Reshaping a nanobody against the putative HNH nuclease YajD

The starting design is a nanobody that sets its three binding loops against a mostly helical patch of YajD, a putative HNH nuclease from Bacillota. Every structure and binding outcome here comes from computation, not experiment.

Target: MNFYKSTAWKNKQKKILRRDEYLCQECKRYGKSTKADTVHHIIPISEDKTKRLDSHNLISLCGDCHNKMHNRVTNELSDKGLDLRSRKYPPSS

Starting design: QLQLVESGGGLVQAGGSMRLSCAASRNDGIVYMGWHRQAPGKQRELVAKIIGSYIIYADSVKGRFTISRDNTKNTVYLQMNSLKVEDTAVYYCAAGAYYDNEVYWGQGTQVTVSS

Numbering is sequential along each chain, not by an antibody scheme. In the binder's CDR1, Val31 and Tyr32 rest against target Asp79. In CDR2, Lys49 forms a salt bridge with that aspartate, while Ile51, Ser53 and Tyr54 follow the target from Asp79 toward Pro91. In CDR3, Tyr98 touches target Tyr30 and joins Asp100 and Asn101 in hydrogen bonding to target Lys80. This design is the first running best, and mutations carry forward only when a mutant beats the running best.

1. What does aspartate in place of Ser53 do? Result: Predicted binding is far weaker. The aspartate keeps the serine's hydrogen bonds to target Ser86 and its contact with target Pro91, so the contacts do not explain the drop. A charge may be costly in this spot.

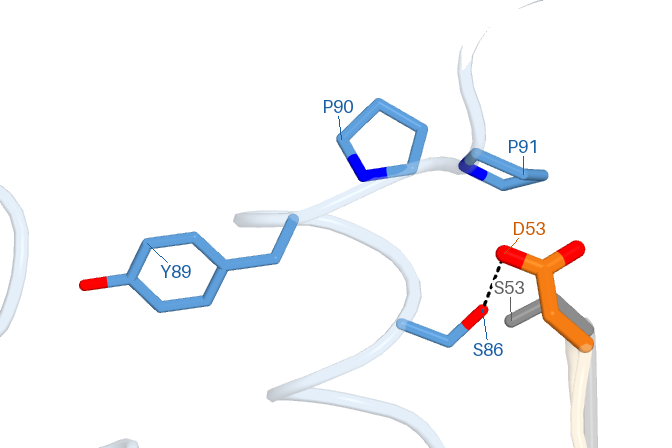
Aspartate (orange) in place of Ser53 (gray), with target Ser86, Tyr89, Pro90 and Pro91 (blue). Only one of the repeated predictions is pictured each time, with dashes for its possible hydrogen bonds; some don't hold up in repeat predictions, and the text doesn't count them.

2. How does tryptophan in place of Tyr99 fare? Result: The modelled interface improves, and this mutant becomes the running best. Neither ring makes steady contact with the target from this CDR3 position, and neighbouring Tyr98 loses its backbone hydrogen bond to target Lys80, leaving the gain unexplained.

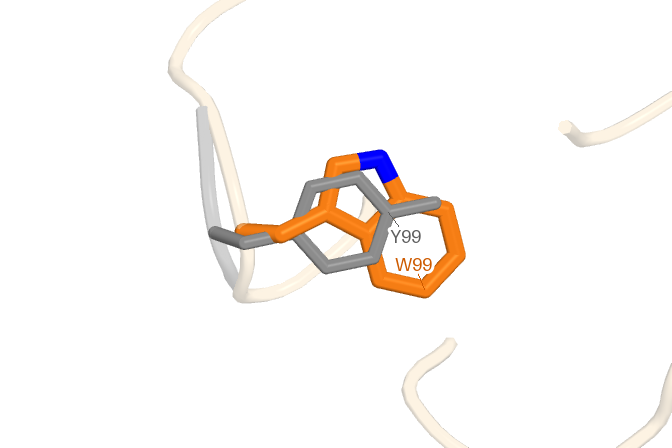
Tryptophan in place of Tyr99, with no target residue near enough to draw.

3. What about histidine in place of Lys49, with glutamate in place of Asp100? Result: The mutant is predicted to bind far worse. Lys49 pairs with target Asp79 and Asp100 bonds to target Lys80, but the mutant cannot be placed reliably. Shorter, mostly neutral histidine probably cannot sustain the salt bridge, though the mutations are not separated here.

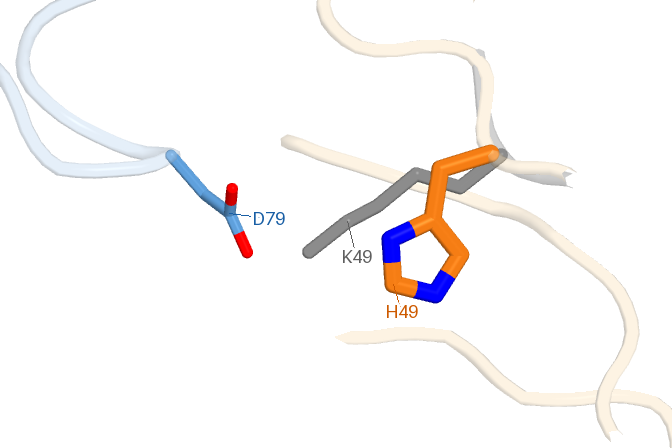
Histidine in place of Lys49, overlaid on the earlier pose, with target Asp79.

4. What happens in CDR1 with leucine in place of Val31 and serine in place of Tyr32? Result: The modelled interface deteriorates sharply, and the docking becomes uncertain. Val31 nestles against target Asp79, Lys80 and Asp83, where leucine may be too long. Serine also removes the ring lying against that Asp79, so either mutation could be responsible.

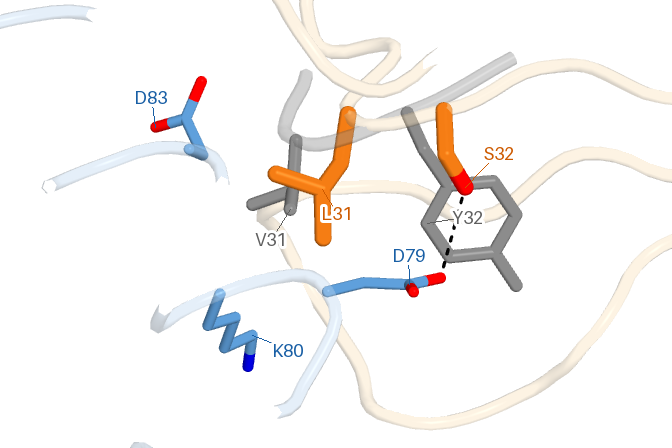
Leucine in place of Val31 and serine in place of Tyr32, with target Asp79, Lys80 and Asp83.

5. What does leucine in place of Ala97 do? Result: Predicted binding is about the same, so the running best stands. Both side chains only graze target Lys80 from CDR3. Binder Tyr98 regains its backbone hydrogen bond to that lysine without evident benefit.

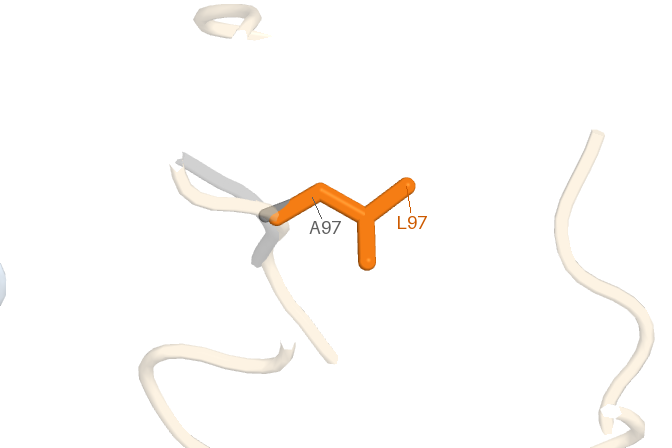
Leucine in place of Ala97, with no target residue near enough to draw.

6. How does aspartate in place of Tyr54 fare? Result: Predicted binding weakens greatly, with no dependable pose. The tyrosine lies against target Leu82, Arg85 and Ser86 and hydrogen bonds to the arginine. Aspartate could in principle pair with arginine, but apparently cannot replace the ring's broad surface.

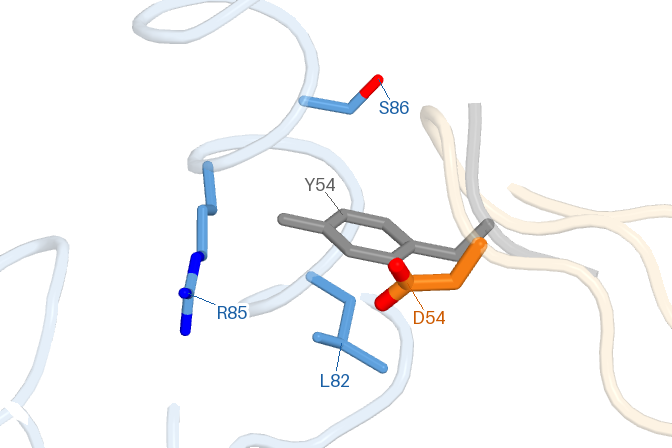
Aspartate in place of Tyr54, overlaid on the earlier pose, with target Leu82, Arg85 and Ser86.

7. What follows from valine in place of Gly52 and histidine in place of Asn101? Result: This mutant is predicted to bind much worse, and its placement is unclear. Gly52 skims target Asp83 and Ser86, while Asn101 hydrogen bonds to target Lys80. Valine may crowd CDR2, histidine may disturb that bond, or both.

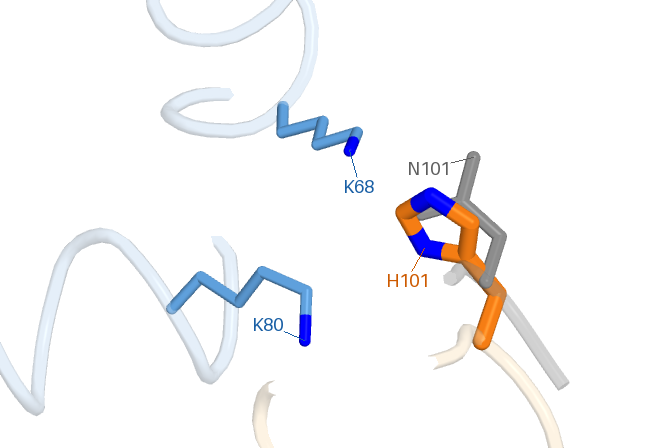
Histidine in place of Asn101, with target Lys68 and Lys80.

8. What about valine in place of both Ile51 and Tyr98? Result: The modelled interface deteriorates. Position 51 still touches target Asp79, Leu82 and Asp83, and position 98 still meets target Tyr30. The partners are unchanged, but smaller side chains plausibly bury less of them.

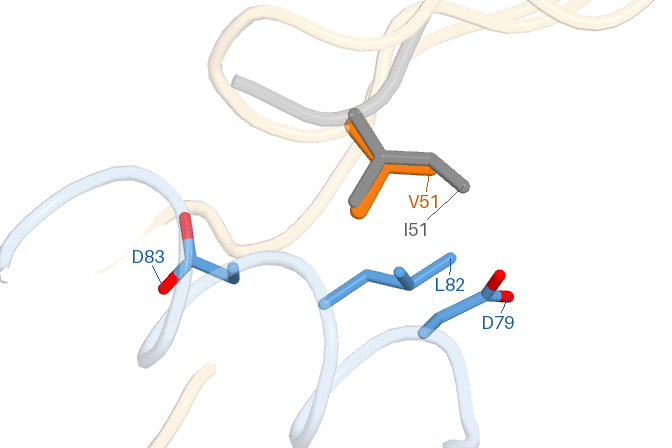
Valine in place of Ile51, with target Asp79, Leu82 and Asp83.

9. What happens with glutamate in place of Val31 and threonine in place of Ser53? Result: Predicted binding is much weaker, and no convincing pose emerges. Glutamate brings negative charge to where valine meets target Asp79 and Asp83, so repulsion is a likely cause. Threonine's extra methyl could also upset the fit at target Ser86 and Pro91.

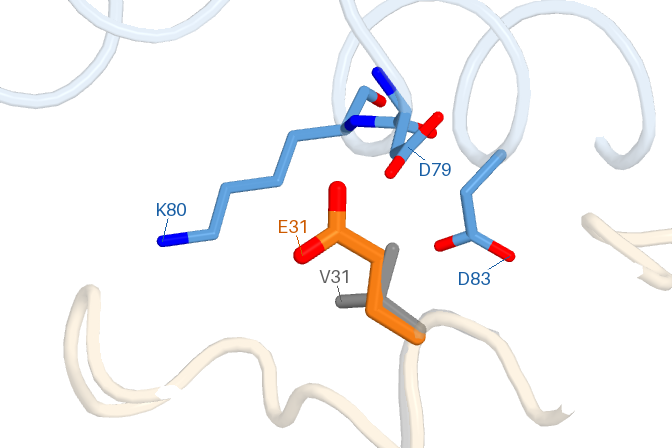
Glutamate in place of Val31, overlaid on the earlier pose, with target Asp79, Lys80 and Asp83.

10. What follows from asparagine in place of Tyr32 and glutamate in place of Asp100? Result: The mutant is predicted to bind better, and both mutations enter the running best. Asn32 hydrogen bonds to target Asp79, which the tyrosine only leans on; an amide is a natural donor for a carboxylate. Glu100 keeps the backbone hydrogen bond to target Lys80, and binder Tyr98 gains contact with target Glu26, Cys65 and Lys68. The credit belongs to the pair, although this makes histidine the likelier culprit in mutant 3.

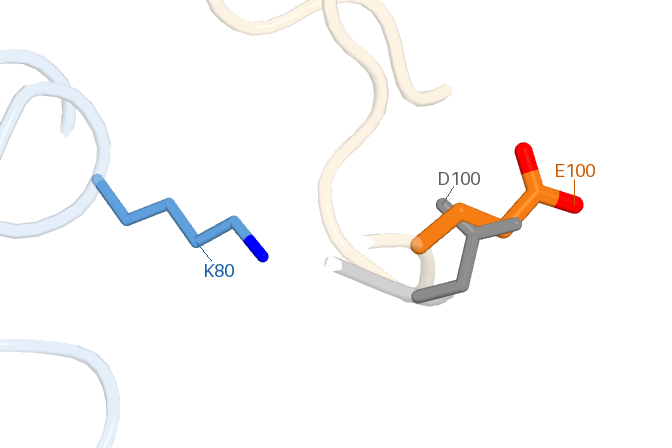
Glutamate in place of Asp100, with target Lys80.

11. What does isoleucine in place of Gly52 do? Result: The modelled interface deteriorates severely, leaving the binder without a settled position. Glycine only brushes target Asp83 and Ser86, but light contact need not mean spare room. As with valine in mutant 7, a branched side chain may clash or strain the loop.

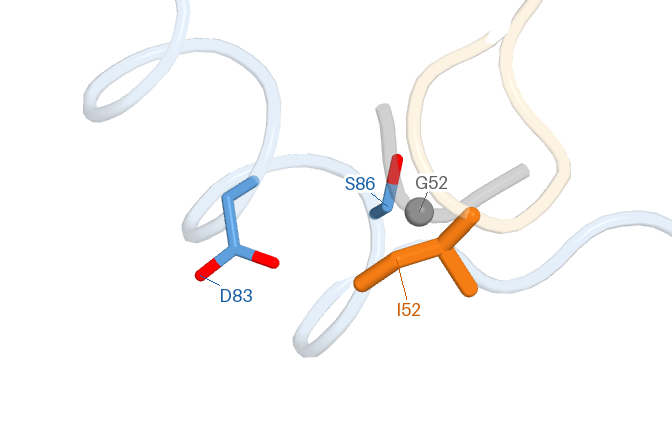
Isoleucine in place of Gly52, with target Asp83 and Ser86.

12. How do tyrosine in place of Ile51 and phenylalanine in place of Asn101 fare? Result: Predicted binding is far weaker, and the pose is unreliable. A ring may not fit where isoleucine meets target Asp79, Leu82 and Asp83. Asn101 by now only grazes target Lys80, but bulk there could also interfere.

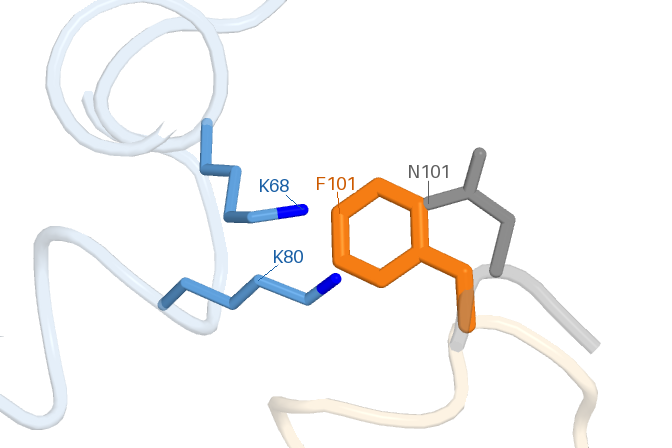
Phenylalanine in place of Asn101, overlaid on the earlier pose, with target Lys68 and Lys80.

13. What about tyrosine in place of Asn32, with arginine in place of Ile51? Result: The mutant is predicted to bind far worse and has no trustworthy docking. Restoring tyrosine removes the amide that bonds to target Asp79. Arginine might seem suited to the target's aspartates, but it probably sacrifices isoleucine's compact fit against target Leu82. Either mutation may contribute.

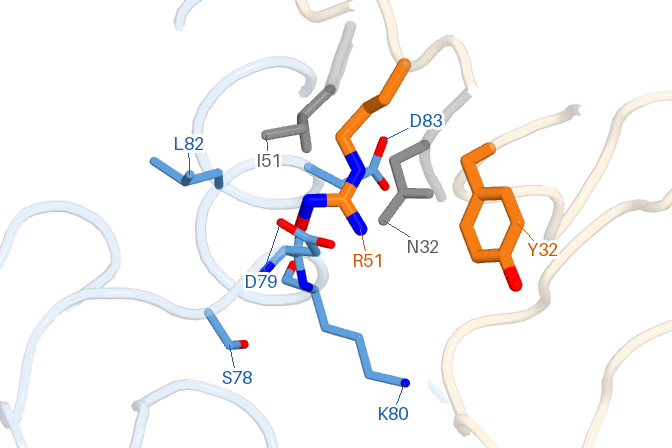
Arginine in place of Ile51 and tyrosine in place of Asn32, with target Asp79, Leu82 and Asp83.

14. What happens with aspartate in place of Gly29 and leucine in place of Ala97? Result: Predicted binding is stronger, and the running best takes both mutations. In CDR1, Asp29 rests against target Tyr30, which glycine hardly reaches, while Leu97 only grazes target Lys80. Leucine alone makes little difference in mutant 5, pointing to the aspartate, although the background has since changed.

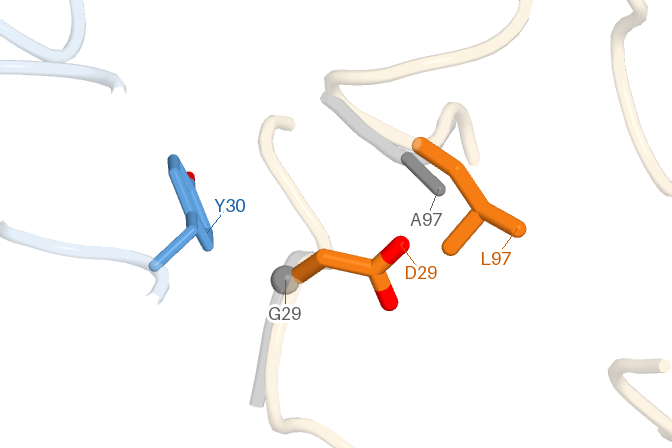
Aspartate in place of Gly29 and leucine in place of Ala97, with target Tyr30.

15. How does proline in place of Val31 fare? Result: The modelled interface deteriorates greatly, and no clear pose remains. Proline is close to valine in size but constrains the backbone, perhaps bending CDR1 away from target Asp79, Lys80 and Asp83.

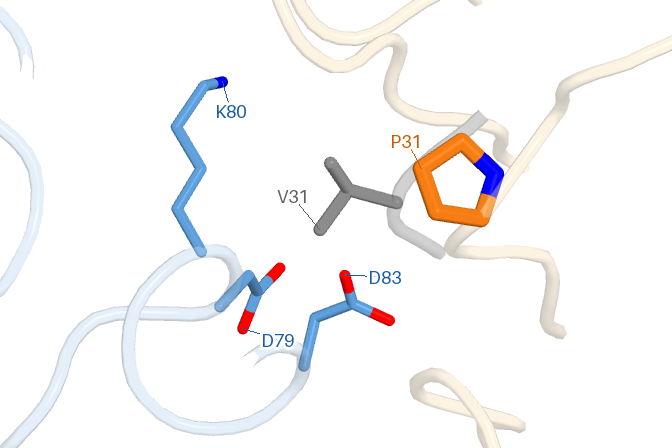
Proline in place of Val31, with target Asp79, Lys80 and Asp83.

16. What follows from asparagine in place of Ile51 and methionine in place of Tyr98? Result: Predicted binding falls steeply, and the placement is uncertain. In the running best, Tyr98 touches target Glu26, Tyr30, Cys65, Lys68, Met69 and Lys80, with a backbone hydrogen bond to the last. Flexible methionine may fill that site poorly, and polar asparagine may lose isoleucine's hydrophobic contact with target Leu82.

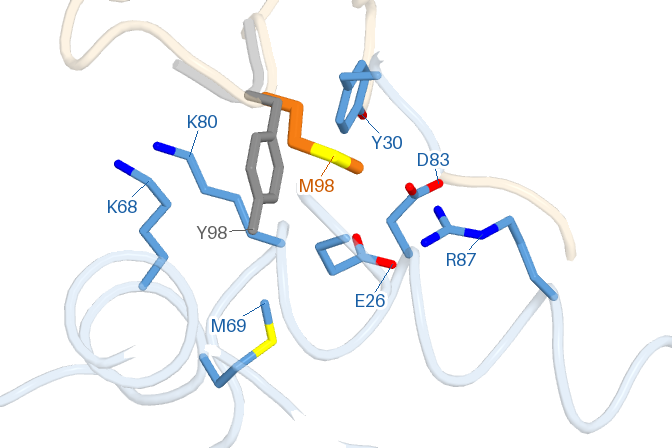
Methionine in place of Tyr98, overlaid on the earlier pose, with target Glu26, Tyr30, Lys68, Met69 and Lys80.

The overall best design is mutant 14: QLQLVESGGGLVQAGGSMRLSCAASRNDDIVNMGWHRQAPGKQRELVAKIIGSYIIYADSVKGRFTISRDNTKNTVYLQMNSLKVEDTAVYYCAAGLYWENEVYWGQGTQVTVSS

It carries Asp29, Asn32, Leu97, Trp99 and Glu100, has a confidently modelled interface, and is predicted to bind far better than the start.

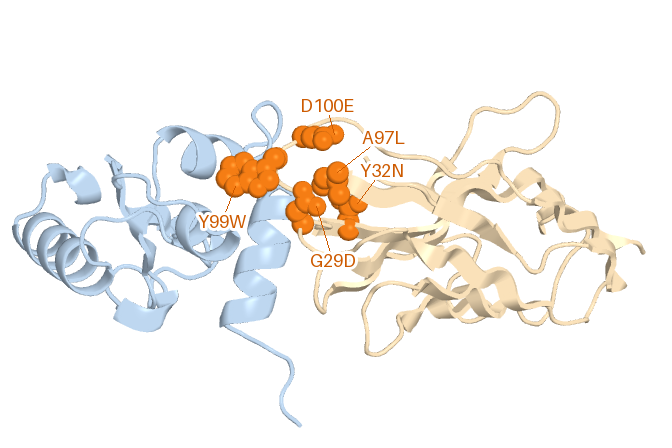
The final complex, with the target pale blue, the binder pale orange and the mutated side chains as orange spheres.

What does this target want? Along its helix from Asp79 to Ser86, the predictions favor compact, branched hydrophobic side chains at binder Val31 and Ile51 and an aromatic ring at Tyr54. Target Asp79 takes a positive charge from Lys49 and a hydrogen bond from Asn32, while target Lys80 shares backbone hydrogen bonds with Tyr98 and Glu100.

Around target Tyr30, the predictions favor binder Asp29 and large aromatics at positions 98 and 99. Trp99, despite having no steady contact at first, ends up against target Cys27, Tyr30, Lys32, Cys65 and Lys68.

They also favor keeping binder Gly52 and Ser53, although the serine finally retains only its contact with target Pro91. They argue against branched bulk at 52, proline at 31 and aspartate at 53 or 54. On the less certain evidence of paired mutations, they also disfavor leucine or glutamate at 31 and the tested replacements for Lys49, Ile51, Tyr98 and Asn101.